The target is an Arm DNA-binding domain-containing protein from Flavobacteriales, possibly just one domain of it: MNKTFNLLFFIKKNKIRTNGTAPIYLRITIDGKAADIAAKRYIGPQKWDGKAHKALGNSQEARTLNVYLKTLEQQV

The starting binder is a nanobody of 116 residues: EVQLVESGGGLVQPGRSLTLSCAASGFTFTNYDMGWYRQAPGKQRELVAAIFEYGTYYADSVKGRFTISRDNAKNSIYLQMNSLRPEDTALYYCAAWGKYTDVDYWGQGTQVTVSS

Co-folded model of the target and the binder:
């Protein structure tokens, strides 16, 4: 019996705060059923790579955020 | 006013140990994840260790030698650095990352020099 299991970070652009940042969520999908958990981090949409599902670029801020997201992913 | 104050740096011989401390004030400590960066001359600043709400991170170069810890009662974090090597020589910074804001804080740094 095979089950599918996927993890995906995304931003919720409909929840952008007044400072222009959007919250990051982790989507957990098991056999096509999804649940979202808050990652408790925010990022400007222009700094988010929607295709790679991580922060864009190699700045210290981007690298640290991507480490944080990977660490959270590993706890699921 | 927010302050992150590092201490415990110094000159030590290879193979020895140091403990760094960072005392925080001016913000609600438990609303922040905490960690340590370092920067050697001519190199990019790198994340060394972090205590996140859901897990702990160590850079590959320090795993098994360094241990980060957090004391919420003292508004402090610590970095125990064992088996120090010359390549650990750097300015070490305390950092705080907001869980409910996008505002981050940095300390001024404490120098660690590992040399024979």
């Amino acid at each position: 019996m095979n089950k599918t299991f996927n993890l995906l970070f995304f931003i919720k652009k409909n929840k952008i705060r007044t400072n222009g940042t959007a919250p990051i969520y982790l989507r957990i999908t098991i056999d096509g059923k999804a649940a979202d958990i808050a990652a408790k981090r925010y990022i400007g949409p222009q700094k988010w790579d929607g295709k790679a599902h991580k922060a864009l670029g190699n700045s210290q801020e981007a690298r640290t955020l991507n480490v944080y997201l990977k660490t959270l992913e590993q706890q699921v | 006013e927010v302050q992150l104050v590092e201490s415990g740096g110094g000159l030590v011989q290879p193979g020895r140990s140091l403990t760094l401390s960072c005392a925080a004030s001016g913000f609600t400590f438990t609303n922040y994840d905490m960690g340590w960066y370092r920067q050697a001359p001519g190199k990019q600043r790198e994340l060394v260790a972090a205590i996140f709400e859901y897990g702990t991170y160590y850079a590959d170069s320090v795993k098994g030698r360094f241990t980060i810890s957090r004391d919420n009662a003292k508004n402090s974090i610590y970095l125990q650095m064992n088996s120090l090597r010359p390549e650990d020589t750097a300015l070490y910074y305390c950092a705080a990352w907001g869980k409910y804001t996008d505002v981050d804080y940095w300390g001024q740094g404490t120098q660690v020099t590992v040399s024979s």

The site spans a helical stretch of the target from Q60 to Q75, a strand and loop segment around K40, R41 and Y42, and a loop carrying R17, N19 and T21. The nanobody meets the helix largely through its framework and its second binding loop, CDR2, while CDR1 pairs with target R41 and CDR3 reaches target R17. Every structure and change in binding described here is computed, not measured. Each mutant is built from the running best, initially the starting binder, and compared with it.

Is the nanobody a worse binder after G98Y/K99Q? Yes, it is predicted to bind far worse. Both original CDR3 residues only graze the target near K40 and R41, and the mutant cannot be placed with confidence. The loop may need glycine's small size or flexibility, but the two substitutions are not tested separately.

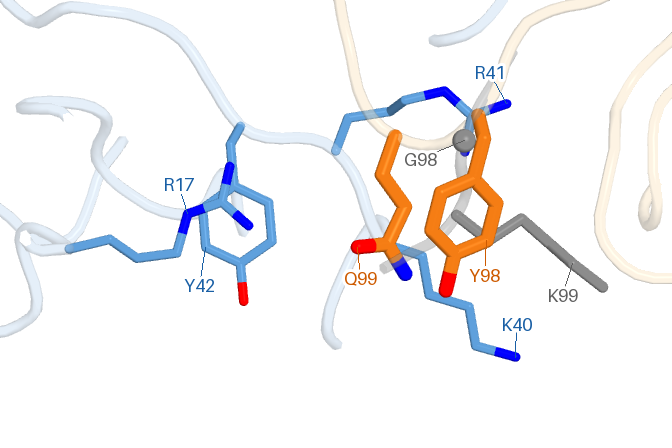
G98Y/K99Q, with old side chains in gray, new ones in orange, and target R17, K40, R41 and Y42 in blue. Each close-up shows one of several predicted models, with close polar atoms joined by dashes; the text goes by what most predictions agree on, which may be fewer bonds.

Does D33G weaken or strengthen binding? It weakens predicted binding sharply. Binder D33, in CDR1, forms a salt bridge with target R41, and glycine has no side chain to offer in its place. No reliable pose emerges, which suggests that this charge pair anchors the complex.

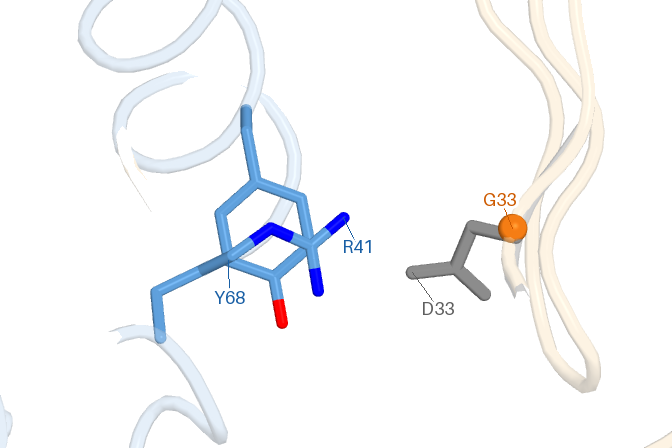
D33G laid onto the earlier design's pose, with target R41 and Y68.

Would D33W/F52E make the binder hold on more firmly? No, much less firmly, according to the prediction. The mutant gives up the acid that pairs with target R41 and puts a charge where binder F52 lies against target Y68 and T71. Either could explain why it finds no convincing position.

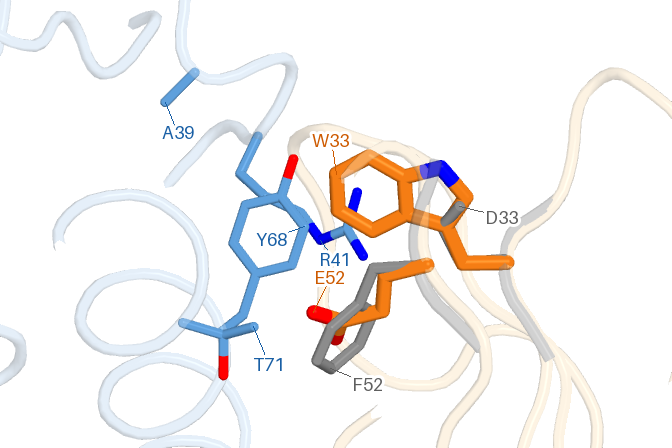
D33W/F52E laid onto the earlier design's pose, with target A39, R41, Y68 and T71.

Is Y54N/D102N a worse binder than the running best? Yes, its computed binding is far worse. Binder Y54 rests against target Y68, T71, L72 and Q75 and hydrogen bonds to the backbone of that Y68. Binder D102 makes a salt bridge with target R17 and a hydrogen bond with target N19. Asparagine supplies neither the ring nor the charge, and the mutant's placement is uncertain.

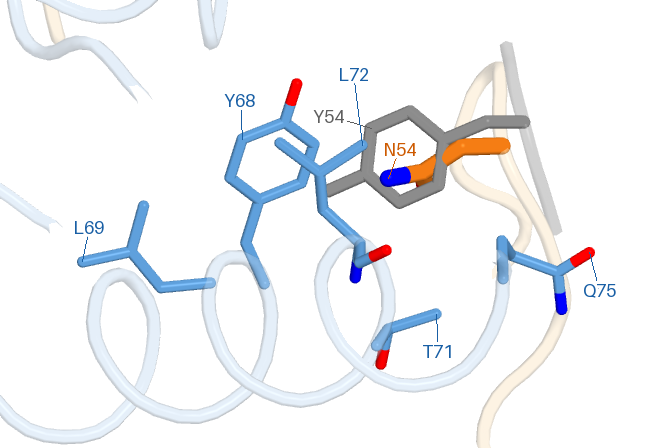
Y54N with target Y68, L69, T71, L72 and Q75.

Does Y54H/Y57W strengthen binding or weaken it? It weakens modelled binding. Histidine offers the target helix a smaller ring, while tryptophan adds bulk where binder Y57 meets target V67. Aromatic character alone seems insufficient, though there is no trustworthy pose to show what goes amiss.

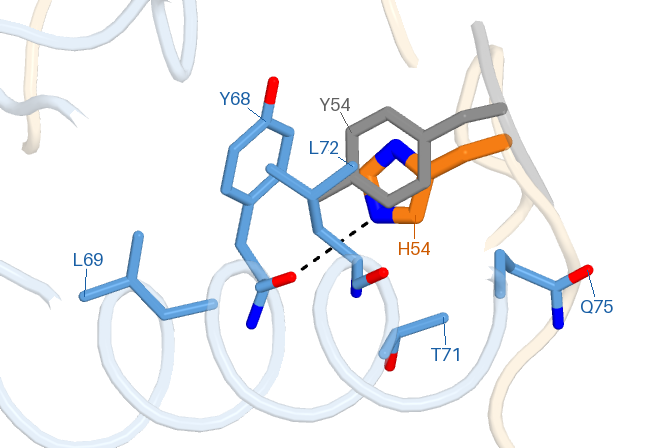
Y54H with target Y68, L69, T71, L72 and Q75.

With F52M/Y57Q, would the grip be firmer? No, it is expected to be much looser. Two binder rings that cover target V67, Y68 and T71 become flexible chains, and the complex is no longer well defined. Flat, rigid side chains may suit this helical face better.

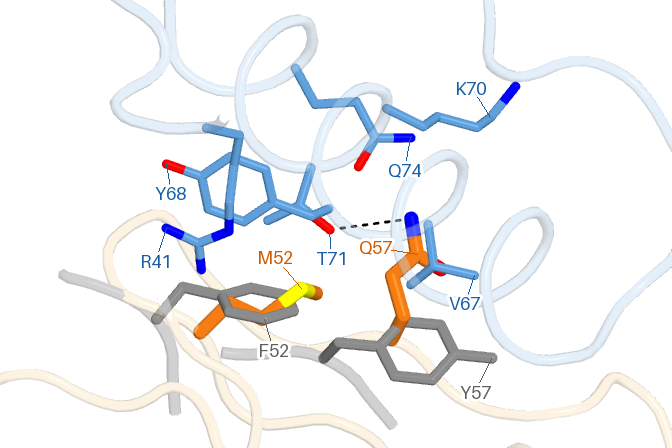
F52M/Y57Q with target R41, V67, Y68, K70, T71 and Q74.

Does F52L alone make a worse binder? Yes, a far worse one in the prediction, with no dependable pose. Leucine is still hydrophobic, so the contact with target Y68 and T71 probably depends on phenylalanine's shape as well as its oiliness.

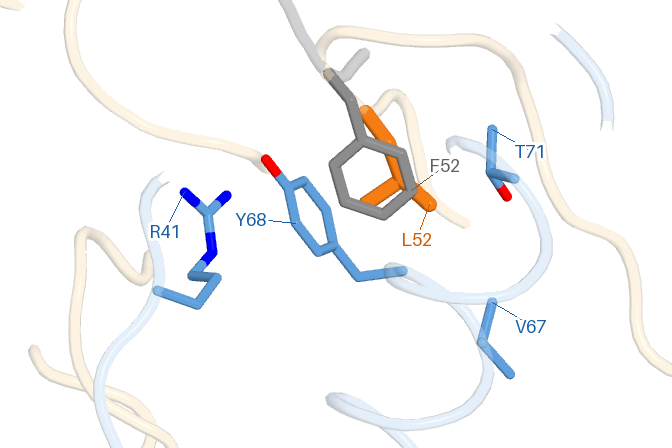
F52L with target R41, V67, Y68 and T71.

Is binding weaker or stronger with E53Y/T101S? It is predicted to be stronger, and this mutant becomes the running best. Binder position 53 loses its salt bridge with target K40 but still leans against that residue. Binder T101 only brushed target R17, whereas serine hydrogen bonds to target E61 and touches target L65.

Other contacts shift too. Binder Y54 gains a hydrogen bond to the backbone of target L72, binder K99 pairs backbone to backbone with target Y42, and binder Y100 bonds to target N19. Meanwhile, binder D102 lets go of target R17 and N19, and binder L47 leaves target V67. CDR3 appears to resettle, but neither substitution can take the credit alone.

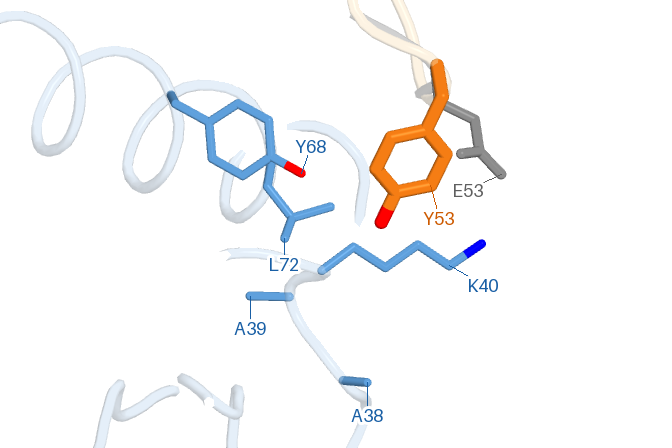
E53Y with target A38, A39, K40, Y68 and L72.

Would K99L hold the target more firmly? No, the modelled hold is about as firm as before, and the substitution is not kept. Leucine removes a positive charge near target R17, but the backbone hydrogen bond with target Y42 disappears too. The two effects may cancel.

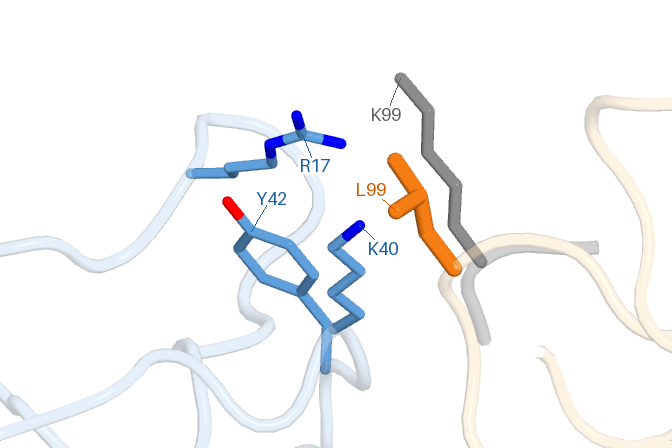
K99L with target R17, K40 and Y42.

Is the binder worse off after Y53D? Yes, predicted binding falls steeply. Aspartate might look like a natural partner for target K40, yet no clear binding arrangement results. The broad tyrosine ring lying against that lysine seems to be worth more than a short acid.

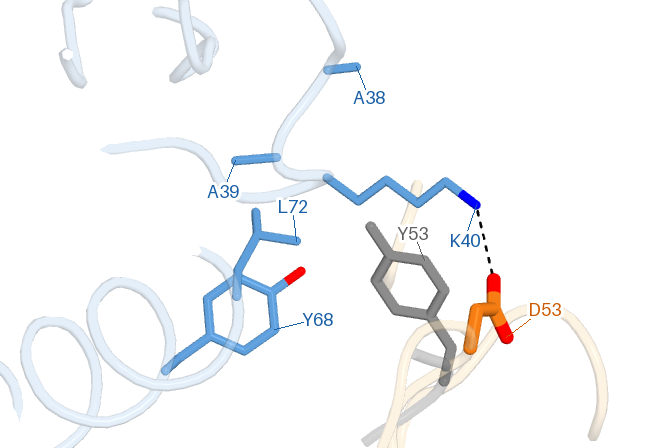
Y53D with target A38, A39, K40, Y68 and L72.

Does Y54I/S101A weaken or strengthen the interaction? It weakens it in the computation. Isoleucine still touches target Y68, T71 and L72, but loses target Q75 and the hydrogen bonds to the helix backbone. Alanine stays against target L65 and trades the bond to target E61 for a backbone bond with target Y42. Either missing hydroxyl could contribute.

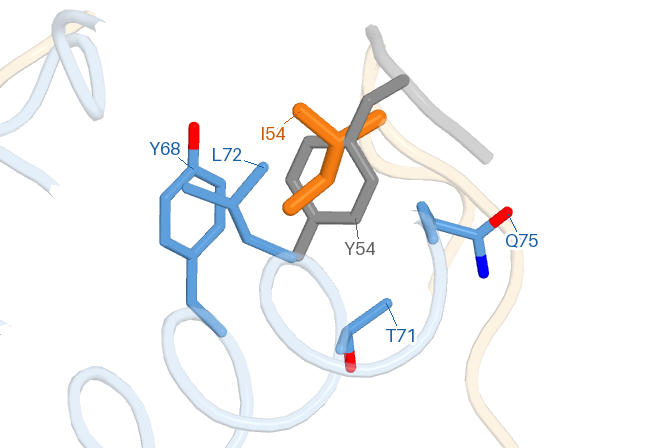
Y54I with target Y68, T71, L72 and Q75.

Would the nanobody cling more tightly with D33Q? No, its predicted hold is far weaker. Neutral glutamine touches target Y68 instead of forming the salt bridge with target R41. Binder Y54 shifts toward target A38 and A39, losing some helix contacts, and binder R45 loses its backbone hydrogen bond to target R63. Together with D33G, this suggests that the charge helps align the whole interface.

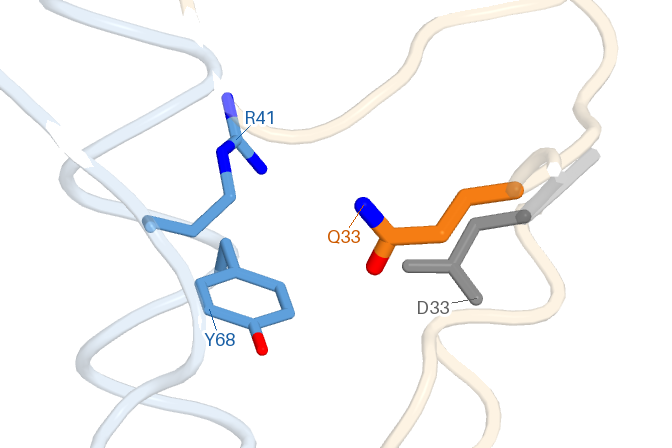
D33Q with target R41 and Y68.

Does W97I leave a worse binder than the running best? No, it is predicted to bind better, and it is carried forward. The CDR3 tryptophan presses against target R41 and T64, which isoleucine hardly reaches, but binder L47 and F52 both gain contact with target V67. Removing bulk may let the neighboring surface settle onto the helix.

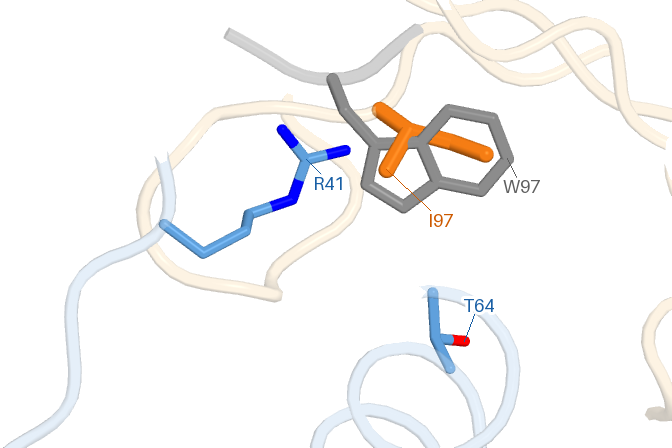
W97I with target R41 and T64.

Does K99V loosen or tighten binding? It tightens modelled binding and joins the running best. Valine keeps both the packing and the backbone hydrogen bond with target Y42 while removing the positive charge near target R17. Relief of that repulsion is a plausible explanation. Leucine, tried in an earlier background, also removed the charge but lost the bond.

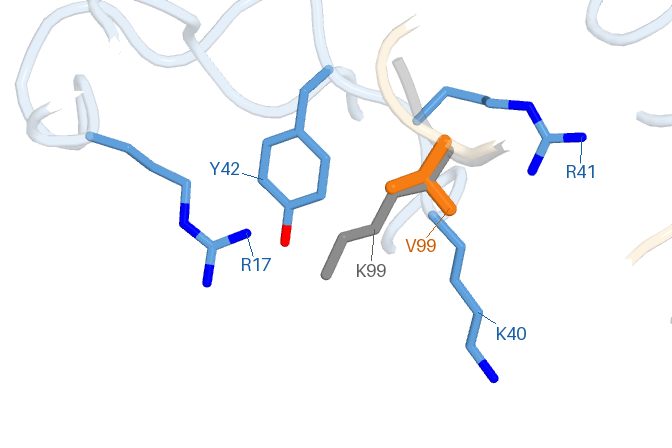
K99V with target R17, K40, R41 and Y42.

Would Y54K/V99L give a firmer hold? No, the computed hold is less firm. Leucine at binder position 99 this time preserves the contacts with target Y42, whereas lysine at 54 retains only a contact with target L72. That points toward the lost tyrosine, although the pair does not isolate it.

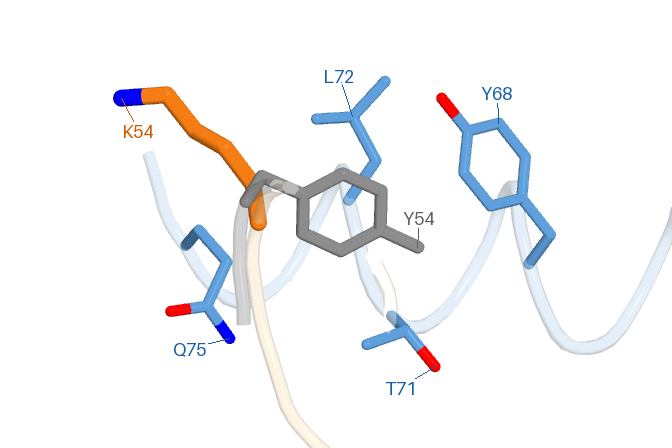
Y54K with target Y68, T71, L72 and Q75.

Is the nanobody a poorer binder with F52Y/D104M? Yes, it is expected to bind worse. Tyrosine keeps target Y68 and T71 but loses target V67, and binder position 104 makes no lasting contact before or after. Elsewhere, binder R45 loses its backbone bond to target R63, binder D102 moves off target E61, and binder S101 picks up target T64. The added hydroxyl may disturb the fit, or methionine may act indirectly through CDR3.

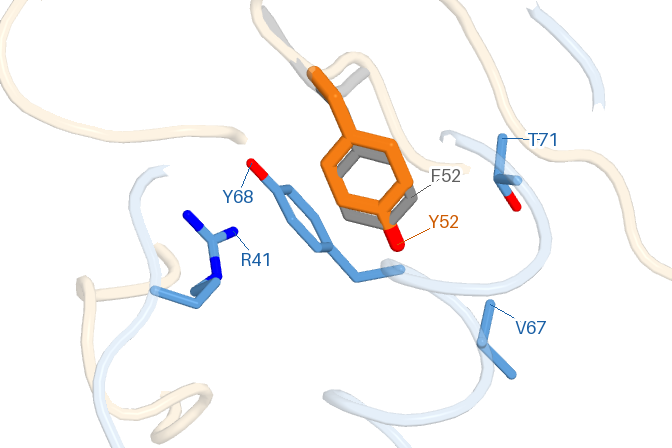
F52Y with target R41, V67, Y68 and T71.

Does Y100W weaken or strengthen binding? It weakens predicted binding. Tryptophan keeps tyrosine's contacts with target T21 and Y42 and adds target R17 and N19. The contacts do not explain the loss, and touching more of the target evidently guarantees nothing.

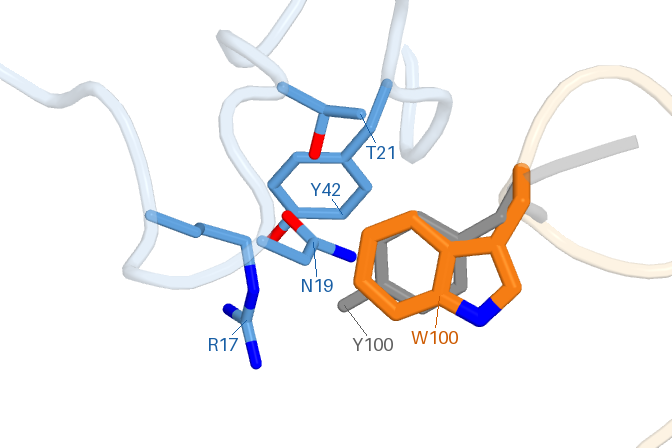
Y100W with target R17, N19, T21 and Y42.

With Y54G/V99F, would the binder hold on more firmly? No, its modelled grip is far weaker. Glycine scarcely reaches the helix surface that tyrosine covered, and the hydrogen bonds there vanish. Phenylalanine keeps the backbone bond with target Y42 but no longer nestles against it. Both losses may matter.

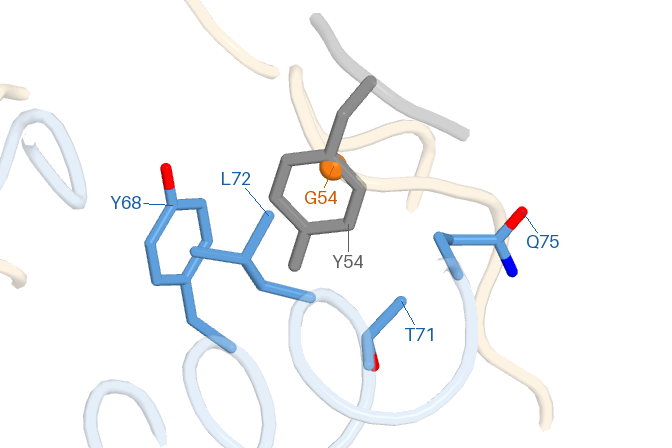
Y54G with target Y68, T71, L72 and Q75.

The best design overall carries E53Y/W97I/K99V/T101S: EVQLVESGGGLVQPGRSLTLSCAASGFTFTNYDMGWYRQAPGKQRELVAAIFYYGTYYADSVKGRFTISRDNAKNSIYLQMNSLRPEDTALYYCAAIGVYSDVDYWGQGTQVTVSS

It is predicted to bind far better than the starting nanobody, with moderate confidence in the modelled interface.

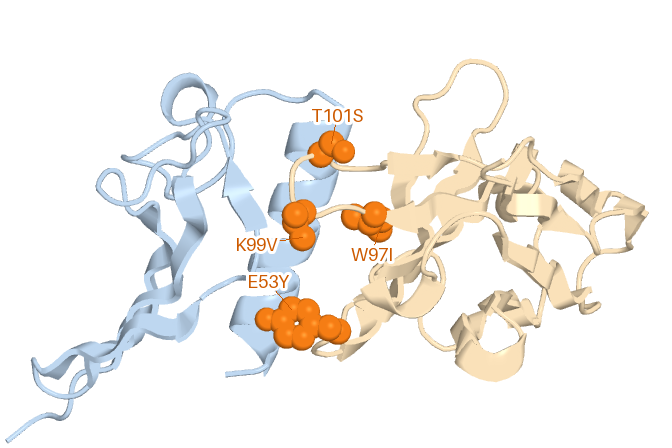
The whole final complex, with the target in pale blue, the binder in pale orange, and side chains that differ from the start as orange spheres.

Against this target, the predictions favor a charged anchor beside an aromatic patch. The anchor is binder D33, paired with target R41. The patch is CDR2: phenylalanine at 52 against target V67, Y68 and T71, tyrosine at 53 against target K40 and Y68, and tyrosine at 54 lying along the helix and bonding to its backbone. Binder Y57 adds contact with target V67, while framework Y37 and R45 hold the helix around target Q60, R63 and T64.

In CDR3, the predictions favor modest size: isoleucine over tryptophan at 97, a compact, uncharged valine at 99 against target Y42, and tyrosine over tryptophan at 100. Serine at binder position 101 is favored in combination with Y53. The changes to avoid in the binder are neutralizing D33, swapping the F52 ring for leucine and putting aspartate at 53. Its Y54, Y57 and G98 are also best left alone, since every mutant that replaces one is predicted to bind worse, though always alongside a second substitution.